The target is a DUF1905 domain-containing protein from the Terrabacteria group.

Target sequence: MDTQRRFRTTVSVDQRGRTIVPIPFDPDEAWGAKPRHPVRGSVAGCSMRGTVEKQEDGPLVTLGPAWTQVPLRDGAEVEVVLEPEGPQRADLAPDIAAALDSEPDAATFFDSLAQFYRKAWLRWIDSTKRNPEQRPVPIAEMVRHLQEGRKERP

Starting minibinder sequence: QSYREQIREIVRKAGPNFPIDISEEELENLPPEGLKDLLQEIIDVLAEGLFGTPEEDAELRERAKEILEAVNQ

Predicted starting complex, target first:
Amino acid sequence: MDTQRRFRTTVSVDQRGRTIVPIPFDPDEAWGAKPRHPVRGSVAGCSMRGTVEKQEDGPLVTLGPAWTQVPLRDGAEVEVVLEPEGPQRADLAPDIAAALDSEPDAATFFDSLAQFYRKAWLRWIDSTKRNPEQRPVPIAEMVRHLQEGRKERP
Amino acid sequence: QSYREQIREIVRKAGPNFPIDISEEELENLPPEGLKDLLQEIIDVLAEGLFGTPEEDAELRERAKEILEAVNQ
């Protein structure tokens, strides 16, 4: 699944120095329906982390006035690269990915989770690093919780 | 001030562009282990993003670290 989006857009700069970055696609269609879409990427070649939010005039990202060392002009056309904050299913270790791929309902629920829940599951699985032979156990436990609609690791 | 109230203030001060996806209701109901996980994500994001001035972001990050230490007690 290709979650990265590369596009050009025309930014505006408000009176407080914030850069408004319009998004020319529907983030719900691209990445699944969410109230807000946490993202990472670059705008005009400068790294960023932020949120795509839905506004009356369409989806946009707002970047703070100190975000870039090189100020952008109001009306500048820039290249933007965005992807959802990880971890996404494509980012997972092979054993975890395989377990989720084998259980479609759990995989769908995993994809719906906020990023900190997903990271928490992975950290909890990795806590068994001392005994890697036991790694299938917490992976199976995660899948079971996800199948039950439970967001939180034990 | 509860730890959850302090976290809410950190997220509010970081601004609407801060990429943490949790509602106030979810935050209030988060168990202690989840709260630690949330704090770690806040710390990581503030280390990699720029939301206010560098000094403002550093203050928020240090505040989040202090809360995490207290929750670990």
């Amino acid at each position: 699944m290709d979650t990265q989006r590369r596009f050009r857009t025309t930014v505006s700069v408000d009176q407080r120095g914030r850069t408004i970055v319009p998004i020319p696609f529907d983030p719900d269609e691209a990445w699944g329906a969410k109230p807000r879409h946490p993202v990472r990427g670059s705008v005009a070649g400068c790294s960023m982390r932020g949120t795509v939010e839905k506004q009356e005039d369409g989806p946009l990202v707002t970047l703070g006035p100190a975000w870039t060392q090189v100020p952008l002009r109001d009306g500048a056309e820039v290249e933007v690269v965005l992807e959802p904050e990880g971890p996404q299913r494509a980012d997972l270790a092979p054993d975890i990915a395989a377990a989720l791929d084998s259980e479609p309902d759990a995989a769908t629920f995993f994809d719906s989770l906020a990023q900190f829940y997903r990271k928490a599951w992975l950290r909890w699985i990795d806590s068994t690093k001392r005994n890697p032979e036991q790694r299938p156990v917490p992976i199976a436990e995660m899948v079971r919780h996800l199948q039950e609609g439970r967001k939180e690791r034990p | 001030q509860s730890y959850r109230e302090q976290i809410r203030e950190i997220v509010r001060k970081a601004g609407p562009n801060f990429p943490i996806d949790i509602s106030e209701e979810e935050l209030e109901n988060l168990p202690p282990e989840g709260l630690k996980d949330l704090l770690q994500e806040i710390i990581d994001v503030l280390a990699e993003g720029l939301f206010g001035t560098p000094e403002e972001d550093a203050e928020l990050r240090e505040r989040a670290k202090e809360i995490l230490e207290a929750v670990n007690q």

All structures and binding effects described here come from computation, not experiment.

The first mutant combines D21E and L50F, and predicted binding is weaker than for the starting design, which remains the template. Binder Glu21 reaches target Arg36 and Pro38 better than the shorter aspartate, while Phe50 keeps leucine's contacts with target Ala66 and Trp67 and adds a backbone hydrogen bond to target Gly64. Changes elsewhere may outweigh these gains: binder Pro19 loses its backbone hydrogen bond to target Gln115, and target Arg123 switches its salt bridge from binder Asp37 to Glu41.

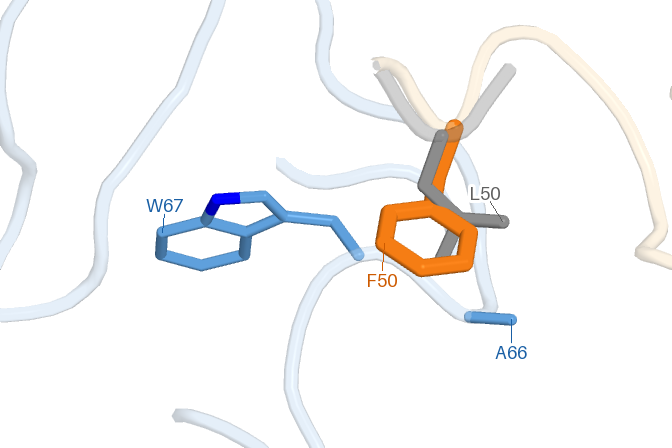
L50F is shown with the old side chain in gray, the new one in orange, and target Ala66 and Trp67 in blue. Each close-up shows one of several predicted models, with close polar atoms joined by dashes; the description keeps to bonds found in a majority of the models.

Pairing I22V with L50D is predicted to be harmful. In the template, binder Ile22 rests against target Phe116, and Leu50 against target Ala66 and Trp67. The mutant cannot be placed reliably, but shortening one hydrophobic side chain and making the other charged plausibly weakens both patches.

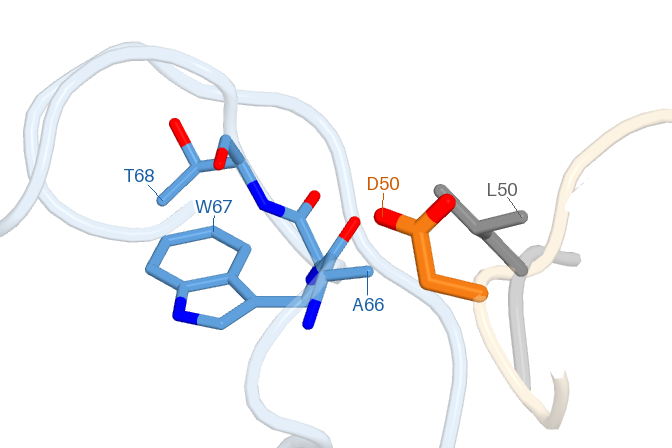
L50D is shown with target Ala66, Trp67 and Thr68.

With D21M, L30H and V45Q, predicted binding is greatly reduced. Binder Asp21 only grazes the target, whereas Leu30 lies against target Phe116 and Tyr117, and Val45 against target Arg49. Polar groups may suit those two packing sites poorly, though there is no dependable model of the complex to confirm it.

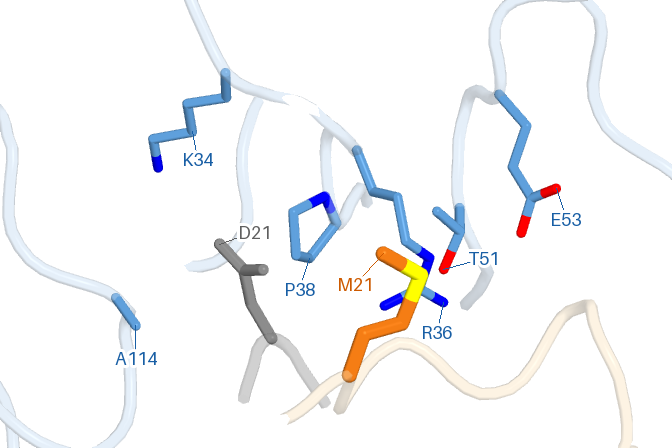
D21M is overlaid on the template's pose near target Arg36, Pro38 and Ala114.

The combination F18I, I20P and V45G is computed to be very unfavorable, and its bound position is uncertain. In the template, the backbone of binder Phe18 hydrogen-bonds to target Arg36 and Thr51. A nearby proline could distort this loop, while glycine removes the side chain facing target Arg49 and tends to destabilize helices.

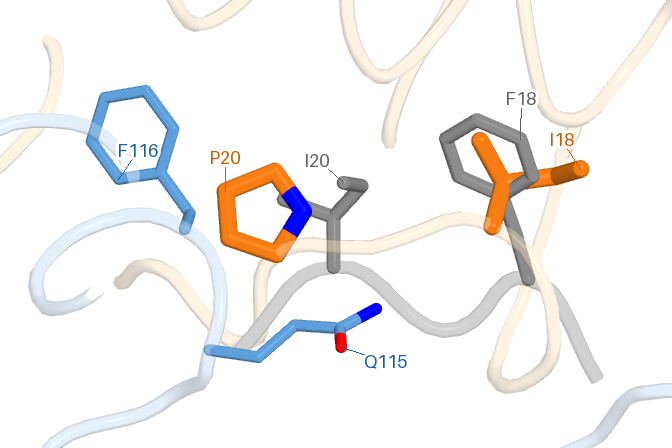
I20P and F18I appear with target Gln115 and Phe116.

G34A alone is predicted to be helpful, and the mutant becomes the template. Binder Ala34, in the third helix, lightly touches target Phe116, as glycine does, and also brushes target Glu152. Binder Asn17 trades its hydrogen bonds with target Thr51 and Thr62 for one to the backbone of target Arg49. These contacts do not clearly explain the gain, which may reflect alanine's greater preference for helices.

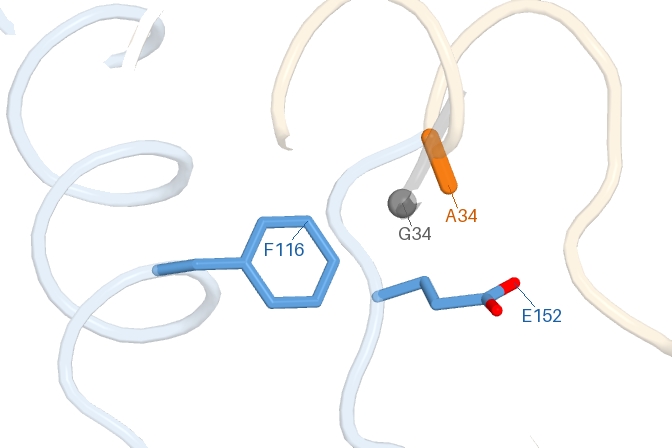
G34A is shown beside target Phe116 and Glu152.

Adding Q40D and V45I makes predicted binding much stronger, and both replacements are carried forward. Binder Ile45 packs against target Arg49, which valine only skims in the Ala34 template, and Asp40 comes just within reach of the positively charged target Arg123. The binder loop also gains backbone hydrogen bonds, from Phe18 to target Thr51 and from Pro19 to target Gln115. Fuller packing and better charge matching may both contribute, but their effects cannot be separated.

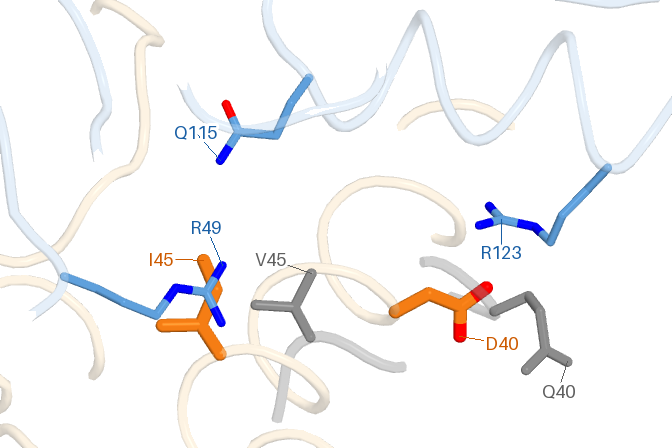
V45I and Q40D are shown with target Arg49, Gln115 and Arg123.

For V11L, D21N and E33Q, predicted binding is improved, and all three enter the template. Binder Asn21 exchanges aspartate's salt bridge to target Arg36 for hydrogen bonds with that residue, including its backbone, and packs against target Pro38. An amide can both donate and accept hydrogen bonds, which may suit this site. Binder Gln33 gives up a salt bridge to target Arg153, Leu11 makes no lasting target contact, and Ile20 now meets target Phe116. The credit belongs to the set.

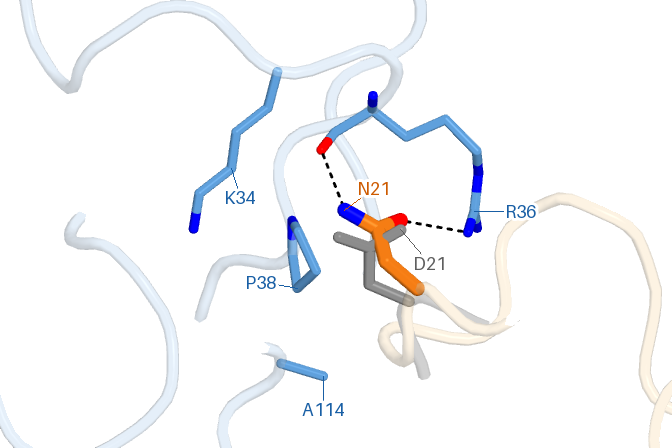
D21N appears among target Lys34, Arg36, Pro38 and Ala114.

E26D, A34L and I45S together are predicted to be very harmful. Binder Asp26 keeps the hydrogen bond to target Tyr117 and the salt bridge to target Lys151, but no longer packs against the tyrosine. Binder Ser45 substitutes a hydrogen bond for packing against target Arg49. Although the bulkier Leu34 gains contacts around target Phe116 and Glu152, binder Pro19, Ile20 and Asn21 each lose an interaction, suggesting a poorer overall fit.

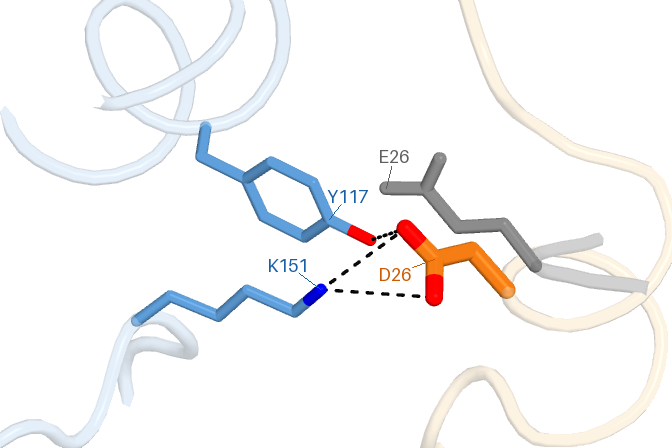
E26D is shown with target Tyr117 and Lys151.

The single replacement N17R leaves predicted binding far weaker. In the current template, binder Asn17 makes backbone hydrogen bonds with target Thr51 and also bonds to the backbone of target Thr62. Arginine holds no stable contact, and neighboring binder Phe18 loses its own bond to target Thr51. The long, charged side chain probably keeps the loop from settling against the target strand.

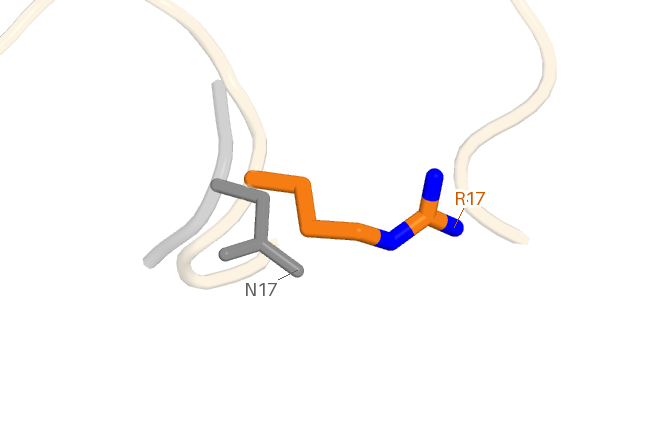
N17R is shown with the old binder overlaid on the new pose.

A mutant carrying N17T and I20Q is computed to be strongly unfavorable and yields no trustworthy bound structure. Branched threonine might disturb the binder's backbone pairing with target Thr51, while glutamine puts a polar group where binder Ile20 covers target Phe116. Either could be responsible.

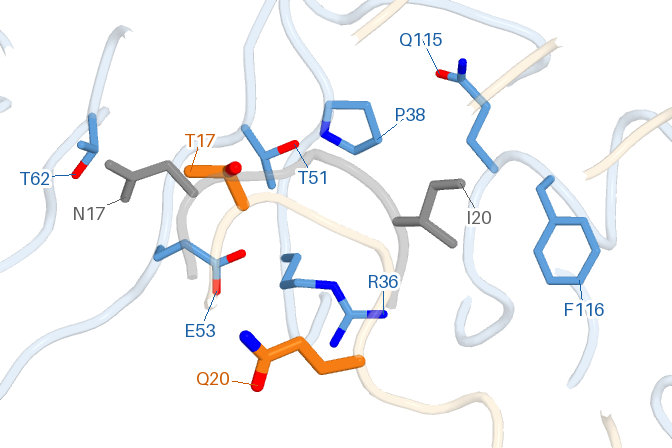
N17T and I20Q appear with target residues including Thr51, Thr62 and Phe116.

With I20V and E66Q, predicted binding is reduced. Binder Val20 loses isoleucine's packing against target Phe116 and only brushes target Arg36 and Gln115. Binder position 66 has no persistent target contact in either form, so the shorter side chain at 20 is the likelier cause, though it is not tested alone.

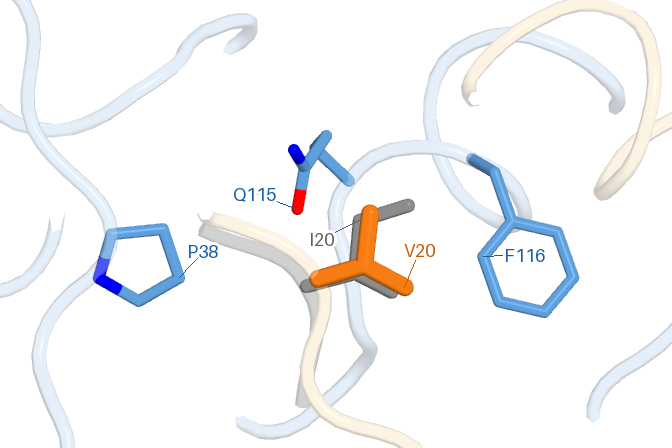
I20V is shown near target Pro38, Gln115 and Phe116.

Introducing P16H, P19F and D37E sharply reduces predicted binding. In the template, binder Pro16 hydrogen-bonds through its backbone to target Arg36, Pro19 nestles against target Pro38, Arg49 and Gly50, and Asp37 forms a salt bridge with target Arg123. Losing both prolines may loosen the loop, and phenylalanine may be too large for its site, but the mutant's placement is too uncertain to tell.

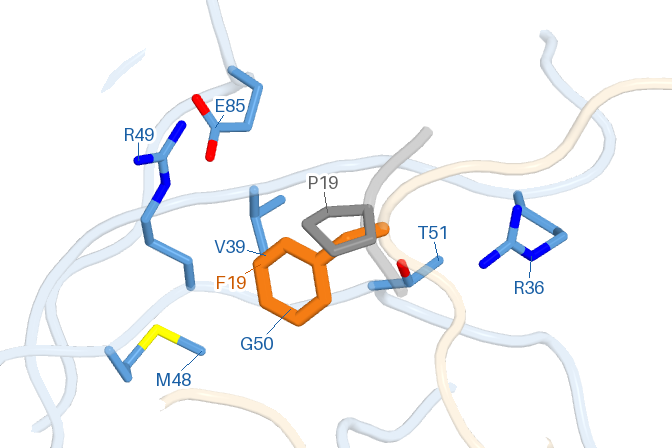
P19F is overlaid on the template's pose among target residues including Arg49, Gly50 and Thr51.

N21E with P54Y is predicted to be highly harmful, and no reliable binding geometry emerges. Glutamate lacks the hydrogen-bond donor that binder Asn21 can offer the backbone of target Arg36. Binder Pro54 has only marginal contact with target Ala66, but replacing it could affect the fourth helix, so the cause remains open.

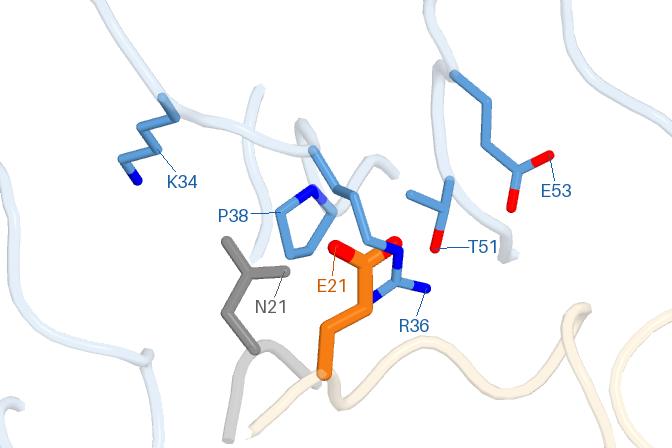
N21E is overlaid on the template's pose near target Lys34, Arg36 and Pro38.

After N17A, predicted binding is essentially unchanged, and the template keeps asparagine. Binder Ala17 retains a backbone hydrogen bond to target Thr51 while losing the other bonds at this position, including that to target Thr62. The asparagine side chain therefore seems dispensable, and the arginine result more likely reflects added bulk or charge.

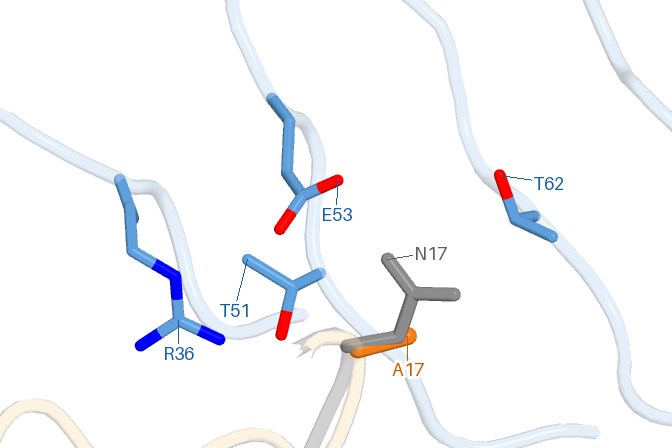
N17A is shown with target Arg36, Thr51, Glu53 and Thr62.

The set P31T, A34P and E41M is computed to be very unfavorable. Binder Met41 preserves packing against target Gln115, Phe116 and Lys119, but loses glutamate's salt bridges to target Arg49 and Lys119 and its hydrogen bond to Gln115. Binder Thr31 adds hydrogen bonds to target Glu152, and Pro34 packs against target Ala120 and Glu152. These gains may be outweighed by the missing charge, by proline's effect on the helix, or by the hydrogen bonds lost at binder Asn21 and Glu26.

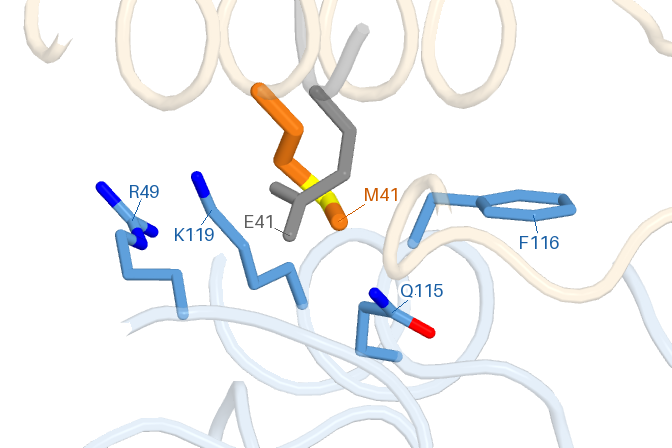
E41M appears among target Arg49, Gln115, Phe116 and Lys119.

L50K and P54Y give much weaker predicted binding. Binder Lys50 still lies against target Trp67 and gains contacts with target Met48 and Gly64, but leaves target Ala66, which binder Tyr54 hardly reaches. Elsewhere, binder Ile22 loses its packing with target Phe116, and Asp44 its salt bridge to target Arg49. A charge on this nonpolar patch or the loss of Pro54 may shift the binder.

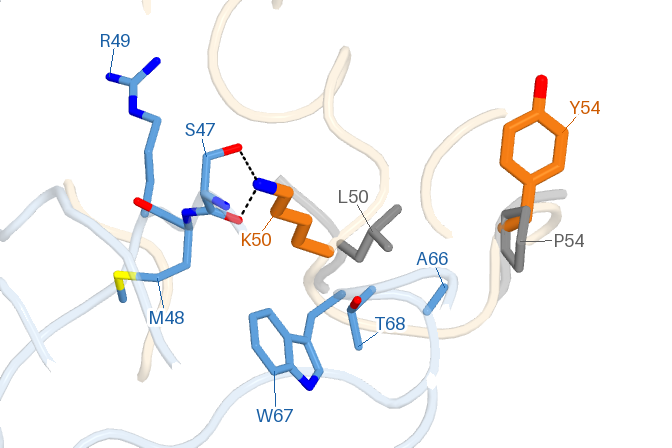
L50K and P54Y are shown with target residues including Met48, Ala66 and Trp67.

F18H on its own is predicted to be harmful. Binder His18 keeps the backbone hydrogen bonds to target Arg36 and Thr51, so its own contacts do not explain the result. However, binder Pro19 loses packing with target Arg49, and Asn21 loses its hold on target Pro38 and the Arg36 backbone. Phenylalanine may help shape the loop for its neighbors.

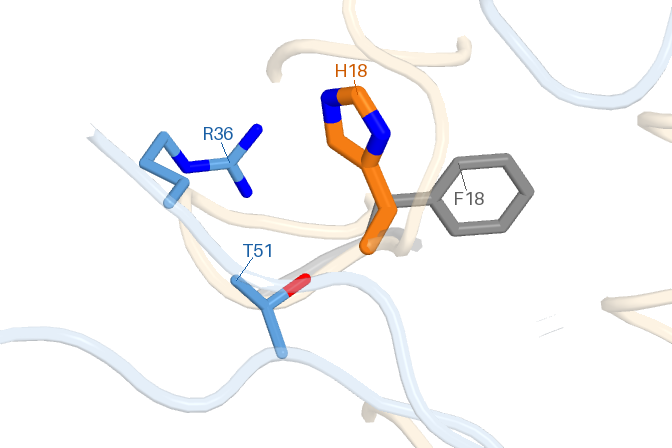
F18H is shown beside target Arg36 and Thr51.

The best design carries V11L, D21N, E33Q, G34A, Q40D and V45I. Its interface is modelled with confidence, and its predicted binding is much stronger than that of the starting design.

Final sequence: QSYREQIREILRKAGPNFPINISEEELENLPPQALKDLLDEIIDILAEGLFGTPEEDAELRERAKEILEAVNQ

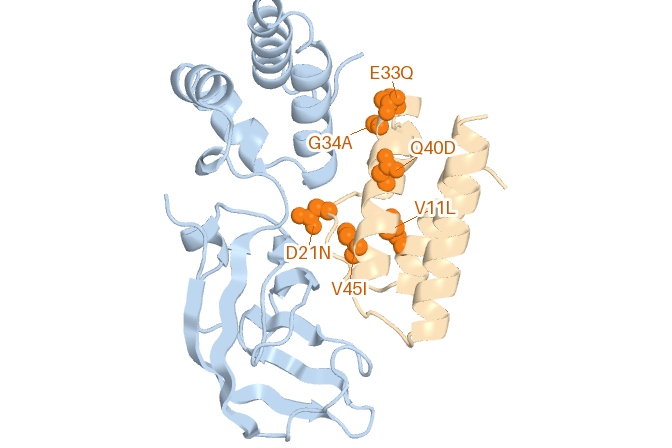
The final complex shows the target in pale blue and the binder in pale orange, with side chains that differ from the start as orange spheres.

The predictions favor a binder whose loop at positions 16 to 21 fits closely against target Arg36, Pro38, Thr51 and Gln115, largely through backbone hydrogen bonds. The preferred loop keeps Pro16, Phe18 and Pro19, with asparagine at 21 and either asparagine or alanine at 17. Hydrophobic binder residues cover the target's aromatic side chains: Ile20, Ile22 and Leu38 on target Phe116, Leu30 on target Tyr117, and Leu50 on target Trp67.

Around these patches, the predictions favor acidic binder residues facing the target's positive charges: Glu26 with target Lys151, Asp37 with target Arg123, Glu41 with target Arg49 and Lys119, and Asp44 and Glu48 with target Arg49. Binder Ile45 and Phe51 pack against that same arginine, and alanine is preferred to glycine at 34. The clearest replacements to avoid are arginine at 17 and histidine at 18. Less directly, the combined mutants argue against removing the prolines at 16, 19 and 54, neutralizing Glu41, placing a charge at 50, or making the hydrophobic contact residues smaller or more polar.